# Tuning a minibinder against a Lentisphaerota MBL fold metallo-hydrolase

The target was a metallo-hydrolase with the metallo-β-lactamase (MBL) fold, from Lentisphaerota. Its binding site consisted mostly of loops, with exposed leucines and aromatic rings lying beside charged side chains.

Target sequence: MKIATVPTGLLETNCYLVRPDDSRTLYVIDPGADARDIADRAAEFDYDRVAVLLTHAHVDHISGLGELCRLLRPAYVYLRGPDQAFYASPENSLPPYLPAAKDLPAVTGSTEDSDFKVIPLPGHTPGGSGFLFRGDPPALFVGDTIFAGSVGRTDLPGGDTATLLDSIRTQLLTLPDEVELYPGHGPATTVGRERKNNPYIRNSNYDQW

Starting binder, 70 residues: SEKVTEQQAEALIKVLKKYKQKRMVKLFEKLLKEGDHEGLEKLIEVAMKFQPPKVYLELKREVKRVEEEN

Here is the predicted structure of the unmutated complex.
């Protein structure tokens, strides 16, 4: 599969462009801002169809959507149901630097595409999701559930620490070591590296904050 | 106070540079140069709210340290 990373907006939120080897669909994951830059990078791929996958509904992962839909005309925008009420809420903002997203498209909580598996990862938000793509190694886009050497925050509305740690333990740490993890912020990592070295999932260090 | 806010922004810039958050650093530096204290207060709030726990804890310690020194 071909993967590109575009850090977007003030928070440098990772937008991922994913084209599976046997697919003509380009998946755009978390178009947080800078829709022109995302579209320019998308032009480097060979595809007939675009789909958008949202790991969760926080403003820094969705604010490029309105313009991106005008540029790339995705067939759908995926967002799991538990995050849909917050998606277009005026409270999904921190003005003036993170204003509420404009021109948000309708979202769907279902898809017939079989290029990836949706993995529920609640805890950072109620509707947090991973998108697992087949490959050698497989690639899992985890949003803000886990980072290289850290985990997502749970002190924002809808967050829950016990839920986040359960999602990590049952959905991520049960995967093979070689599975690549692509987080919403910062560098990629692997299941094996985080199982071995992440202090926030060993000995429940997360309760320190 | 406006002095405390500027000192907090300067301390946060050091942490944000450590974690390579270039766009946030650039915006803090612009607001400091302009003397935009309301903008600085709002940007401090954004910086504190949208960081992974490791970065958040370092930012929080710096904000508190500056407040206690003034």
């Amino acid at each position: 599969m071909k993967i590109a990373t575009v850090p977007t907006g003030l928070l440098e939120t990772n937008c991922y462009l994913v084209r599976p080897d046997d697919s003509r669909t380009l998946y755009v994951i978390d178009p947080g801002a800078d829709a022109r830059d995302i579209a320019d990078r998308a032009a480097e791929f060979d595809y007939d169809r675009v789909a958008v996958l949202l790991t969760h509904a926080h403003v820094d992962h969705i604010s490029g959507l309105g313009e991106l839909c005008r540029l790339l005309r995705p067939a759908y925008v995926y967002l799991r149901g538990p995050d849909q009420a917050f998606y277009a809420s005026p409270e999904n903002s921190l003005p003036p630097y993170l204003p509420a997203a404009k021109d948000l498209p309708a979202v769907t909580g279902s898809t017939e595409d079989s290029d990836f598996k949706v993995i529920p990862l609640p805890g950072h938000t109620p509707g947090g999701s991973g998108f697992l793509f087949r490959g050698d190694p497989p690639a899992l886009f985890v949003g803000d559930t886990i980072f290289a050497g850290s985990v997502g925050r749970t002190d924002l509305p809808g967050g829950d620490t016990a839920t986040l740690l359960d999602s990590i333990r049952t959905q991520l740490l049960t995967l093979p070591d070689e599975v690549e993890l692509y987080p919403g912020h910062g560098p990629a990592t692997t299941v094996g590296r985080e199982r071995k070295n992440n202090p926030y999932i060993r000995n429940s260090n997360y309760d320190q904050w | 106070s406006e002095k405390v806010t500027e000192q907090q922004a300067e301390a946060l810039i050091k942490v944000l540079k450590k974690y390579k958050q270039k766009r946030m650093v650039k915006l803090f530096e612009k607001l400091l140069k302009e003397g935009d204290h309301e903008g600085l207060e709002k940007l401090i709030e954004v910086a504190m709210k949208f960081q992974p726990p490791k970065v958040y804890l370092e930012l929080k310690r710096e904000v508190k340290r500056v407040e206690e020194e003034n």

All structures and binding outcomes here were computational estimates, and none was measured.

At the start, binder helix 2 lay against target Leu10 and Glu12, helix 3 covered the target's Leu94–Leu98 loop, and helix 4 reached target Tyr200 and Trp209. Each mutant was made from, and compared with, the best binder so far, called the parent.

## The Tyr97 patch and the start of helix 4

The first mutant combined Lys22→Thr and Leu43→Ile. Lys22 had hydrogen-bonded through its backbone to target Glu12, and Leu43 had rested on target Tyr97. Computed binding went up, and this became the parent. Both new residues kept those contacts, while binder Val46 lost touch with Tyr97. The contacts did not explain the gain, and neither swap could be credited alone.

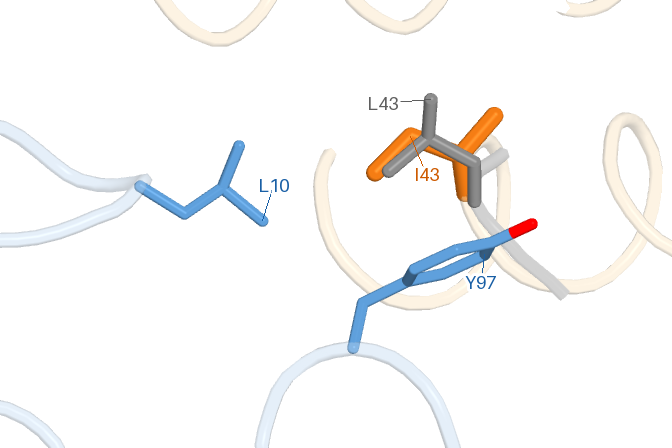
Leu43→Ile beside target Leu10 and Tyr97, with the old side chain gray, the new one orange and target residues blue. Dashes in these pictures mark polar contacts in a single prediction; the text goes by what most predictions agree on, which may be fewer bonds.

Pro53→Lys replaced a proline that lay against target Val151, Gly152, Arg153, Tyr200 and Trp209. Computed binding rose, and the swap was kept. Lys53 still touched Val151, Tyr200 and Trp209, and its backbone now hydrogen-bonded to target Ser150 and the Val151 backbone. Binder Lys54 also reached Ser150 and Tyr200, although binder Gln51 lost a bond to Arg153. Proline lacks a backbone NH, so freeing the main chain may have mattered more than adding a charge.

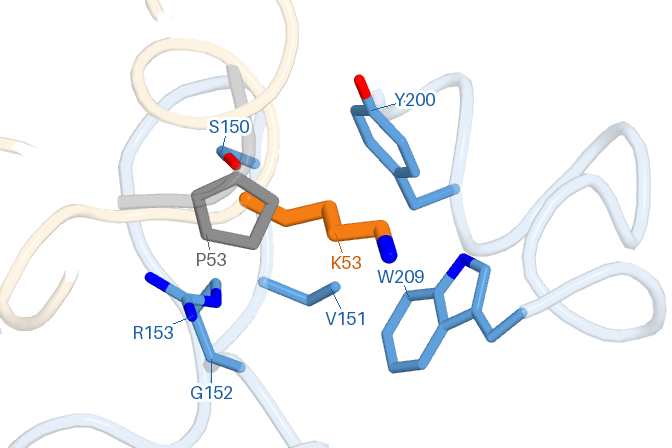
Pro53→Lys with target Ser150 through Arg153, Tyr200 and Trp209.

Next, Gln21→Arg was paired with the reversal Ile43→Leu. Gln21 had only grazed target Glu12, while Ile43 sat on Tyr97. Computed binding held about level, so the parent stayed. Arg21 merely brushed target Glu12 and His185, and Leu43 kept the Tyr97 contact, suggesting that either aliphatic residue suited position 43.

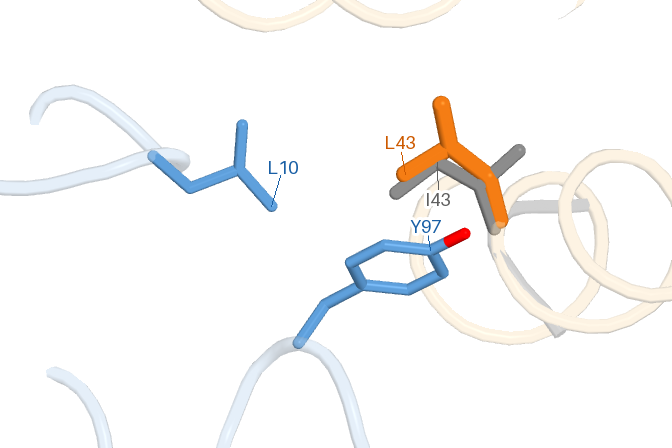
Ile43→Leu next to target Leu10 and Tyr97.

## Around target Leu94 and Ser150

Glu45→Trp changed a helix 3 residue that leaned on target Leu94. There was little change in computed binding, and the swap was dropped. Trp45 also touched Leu94. Elsewhere, binder Phe50 gained target His58 and Asp60, but helix 3 lost contacts with target Tyr97, Leu98 and Leu156, so the shifts may have cancelled.

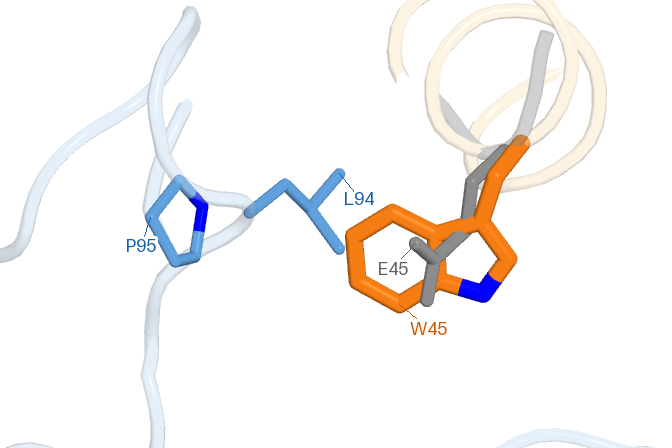
Glu45→Trp beside target Leu94 and Pro95.

Ile43→Glu came with Lys54→His. Ile43 had contacted target Tyr97, while Lys54 touched target Tyr200 and bonded to Ser150 through its backbone. Computed binding went down. His54 kept its predecessor's contacts and added a side-chain hydrogen bond to Ser150, and Glu43 remained on Tyr97. A carboxylate in that greasy patch was a plausible cost, though the histidine could not be cleared.

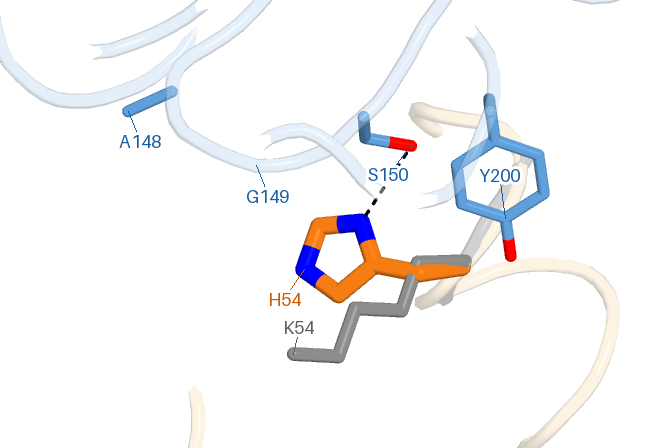
Lys54→His near target Ala148, Gly149, Ser150 and Tyr200.

Glu45→Met returned to the glutamate on target Leu94. Computed binding was essentially unchanged, and the parent kept Glu45. Methionine made the same contact. With acidic, aromatic and flexible nonpolar residues faring alike, this position seemed permissive.

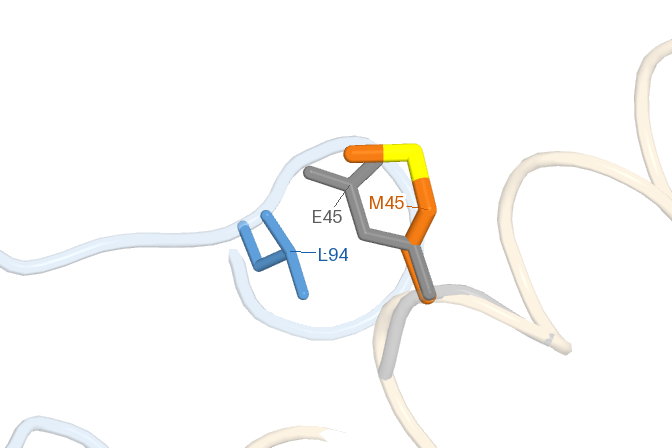
Glu45→Met against target Leu94.

## The binder loop facing Arg153 and His185

One mutant carried Glu10→Lys, Glu29→Lys and Gln51→Thr. Neither binder glutamate had a lasting target contact, and Gln51 only skimmed target Arg153. Computed binding increased, and all three swaps were carried forward.

Thr51 nestled against target His124, Asp144 and Arg153, hydrogen-bonded to Asp144 and His185, and paired backbone to backbone with Arg153. Binder Phe50 and Pro52 both reached His185, and Phe50 took over a backbone bond to Arg153 from binder Lys49. A short hydroxyl side chain probably fitted this polar pocket better than glutamine. The new lysines stayed clear of the target, but their change in charge could also have contributed.

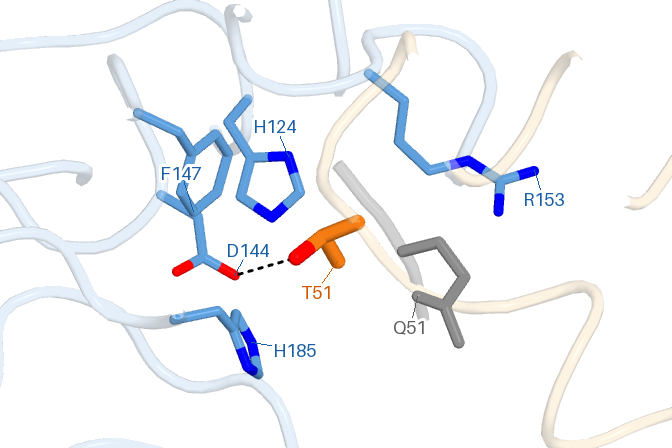
Gln51→Thr among target His124, Asp144, Phe147, Arg153 and His185.

Met24→Phe and Pro52→Ala followed. Met24 had covered target Leu10 and Leu11, and Pro52 had met target Phe147 and His185. Computed binding fell sharply. Phe24 retained both leucines, but Ala52 kept only Phe147, and binder Phe50 lost Leu11 and His185. The loop may have loosened without its rigid proline, or the new ring may have displaced Phe50.

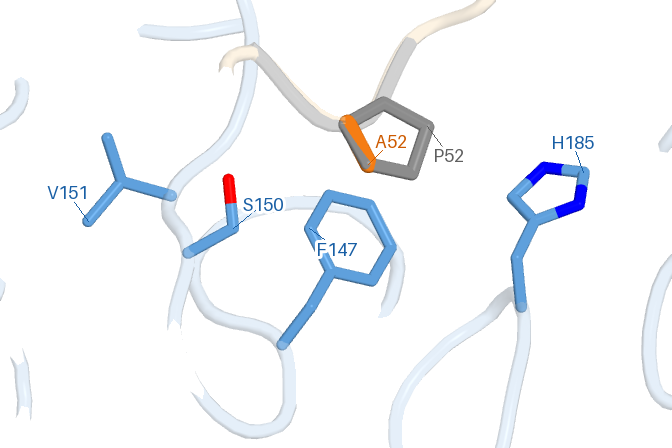
Pro52→Ala with target Phe147, Ser150, Val151 and His185.

## Helices 2 and 3 against Leu10 and Tyr97

Leu27→Glu was combined with Met48→Asp. Leu27 had bridged target Leu10 and Tyr97, while the Met48 backbone bonded to target Arg153. The pair lowered computed binding. Asp48 preserved the backbone bond, and Glu27 hydrogen-bonded to Tyr97 but left Leu10. The new bond possibly failed to repay the lost hydrophobic contact and the cost of shielding a charge from water, though Asp48 may have shared the blame.

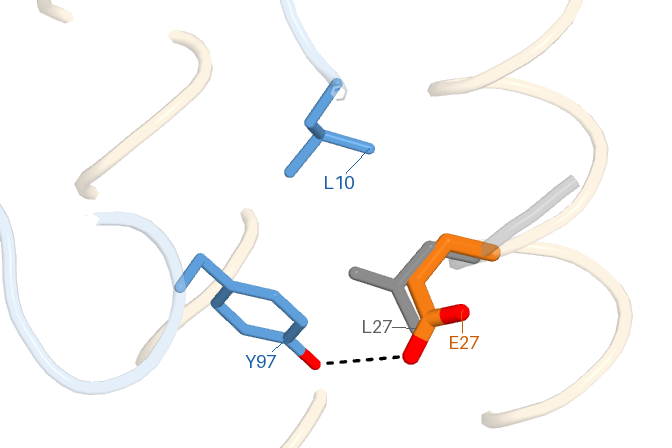
Leu27→Glu beside target Leu10 and Tyr97.

Arg23→Phe, Leu27→Tyr and Lys42→Val were made together. Arg23 had formed a salt bridge with target Asp34, hydrogen-bonded to the target backbone at Pro7 and Gly9, and contacted Leu10 and Glu12. Leu27 lay on target Leu10 and Tyr97, and Lys42 on Pro96 and Tyr97. Computed binding dropped steeply. The binder could not be placed reliably, so its new contacts were unknown. Phenylalanine cannot supply arginine's polar bonds, which offered one likely reason among the three swaps.

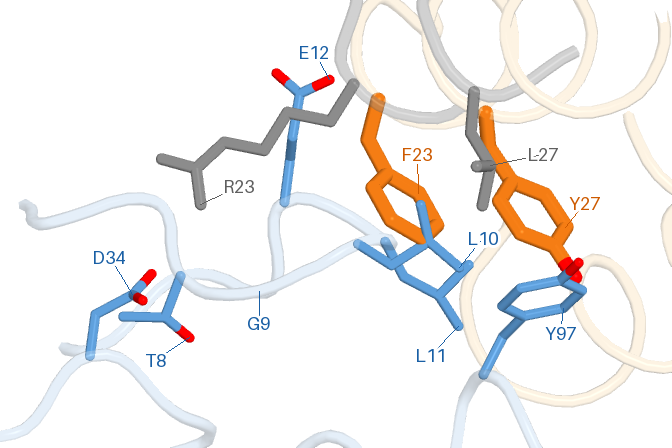
Arg23→Phe and Leu27→Tyr laid onto the parent's pose, with target Thr8 through Glu12, Asp34 and Tyr97.

Lys42→Trp, on its own, changed the lysine lying across target Pro96 and Tyr97. Computed binding declined. Trp42 touched the same pair, but binder Leu31 lost Tyr97, Val46 traded target Leu98 for Tyr97, and Lys49 lost target Leu156. The bulky ring probably disturbed the surrounding packing.

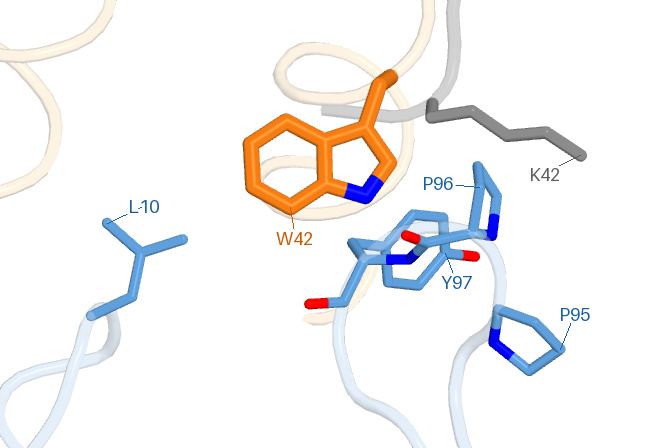
Lys42→Trp with target Leu10, Pro95, Pro96 and Tyr97.

## The Leu11 surface and its charged neighbors

Another mutant joined Arg23→Thr, Val46→Trp and Phe50→Tyr. Arg23 had held target Asp34, Pro7 and Gly9, and Val46 had touched target Leu94 and Leu98. Phe50 had contacted target Leu11 and His185, with a backbone bond to Arg153. Computed binding went far down.

Trp46 spread across target Leu10, Leu11, Leu94, Tyr97 and Leu98 and bonded to the Leu94 and Pro95 backbone. However, Tyr50 was left with only Leu94, and Thr23, despite bonding to target Glu12, lost the salt bridge and the Pro7 and Gly9 bonds. The broader packing apparently could not replace those specific interactions.

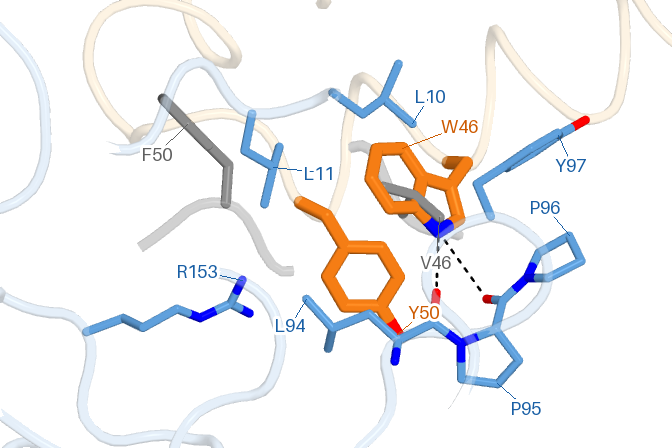
Val46→Trp and Phe50→Tyr with target Leu10, Leu11, Leu94 through Tyr97, and Arg153.

Met24→Ile altered the residue covering target Leu10 and Leu11. Computed binding hardly moved, and methionine was retained. Ile24 touched only Leu10, and binder Pro52 lost target His185, so those lost contacts seemed dispensable here.

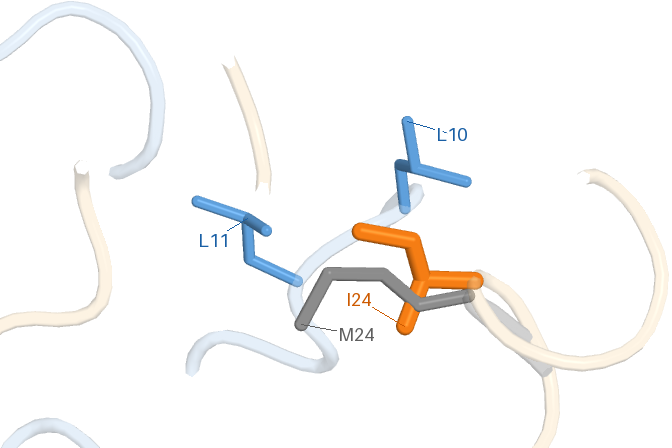
Met24→Ile beside target Leu10 and Leu11.

Phe50→His, Lys54→Gly and Tyr56→Arg spanned the loop and helix 4. On the target, Phe50 had engaged Leu11, His185 and Arg153, Lys54 had met Ser150 and Tyr200, and Tyr56 had rested on Arg153. A large fall in computed binding followed. His50 touched Leu11 and Leu94 but lost His185 and Arg153, Gly54 scarcely reached its former partners, and Arg56 put a positive charge beside Arg153. Repulsion, lost packing and a helix loosened by glycine could each have contributed.

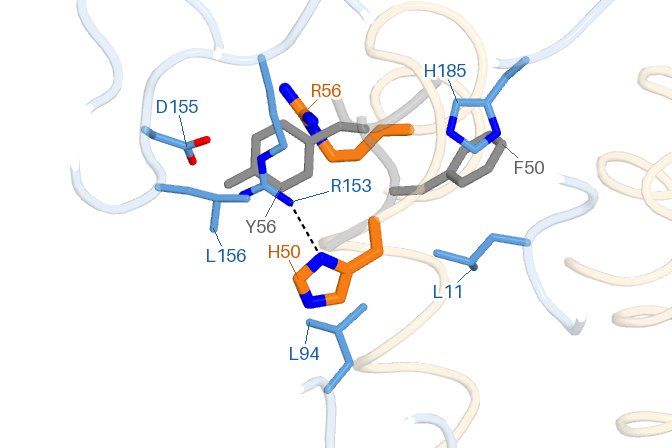
Phe50→His and Tyr56→Arg with target Leu11, Leu94, Arg153, Asp155, Leu156 and His185.

Arg23→Tyr was paired with Leu31→Ala, replacing the arginine bonded to target Asp34, Pro7 and Gly9 and a leucine on target Tyr97. Computed binding plunged, and no dependable bound arrangement emerged. Every mutant lacking Arg23 had suffered a large drop, which pointed to its polar network, although it was never swapped alone.

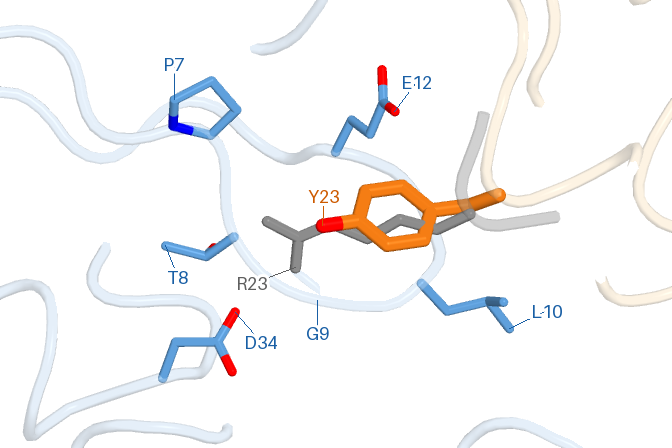
Arg23→Tyr with target Pro7 through Leu10, Glu12 and Asp34.

## The whole interface

The best design carried Glu10→Lys, Lys22→Thr, Glu29→Lys, Leu43→Ile, Gln51→Thr and Pro53→Lys. Its computed binding was far above the start's, and its interface was predicted with confidence.

Final sequence: SEKVTEQQAKALIKVLKKYKQTRMVKLFKKLLKEGDHEGLEKIIEVAMKFTPKKVYLELKREVKRVEEEN

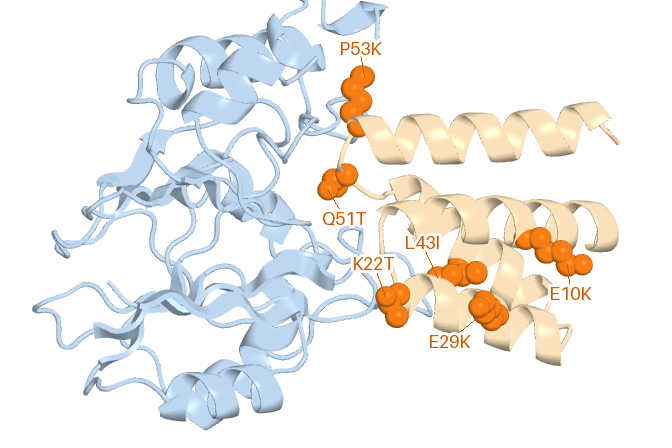
The final complex, with the target pale blue, the binder pale orange and side chains that differ from the start as orange spheres.

The predictions favored a binder with polar anchors flanking a hydrophobic patch. One anchor was Arg23, reaching target Asp34 and the nearby backbone. The other was Thr51, bonded to target Asp144 and His185 and framed by Phe50 and Pro52, followed by a non-proline residue at 53 whose backbone could meet target Ser150 and Val151. Between them, the predictions favored moderate aliphatic side chains at binder positions 24, 27, 31, 43 and 46 against the target's leucines and Tyr97, while position 45 tolerated varied chemistry.

They disfavored tryptophan at binder position 42. On the less certain evidence of combined swaps, they also argued against replacing Arg23, Phe50 or Pro52, putting acids at 27 or 43, crowding 24, 27 or 46 with aromatic rings, and placing a positive charge at 56 beside target Arg153.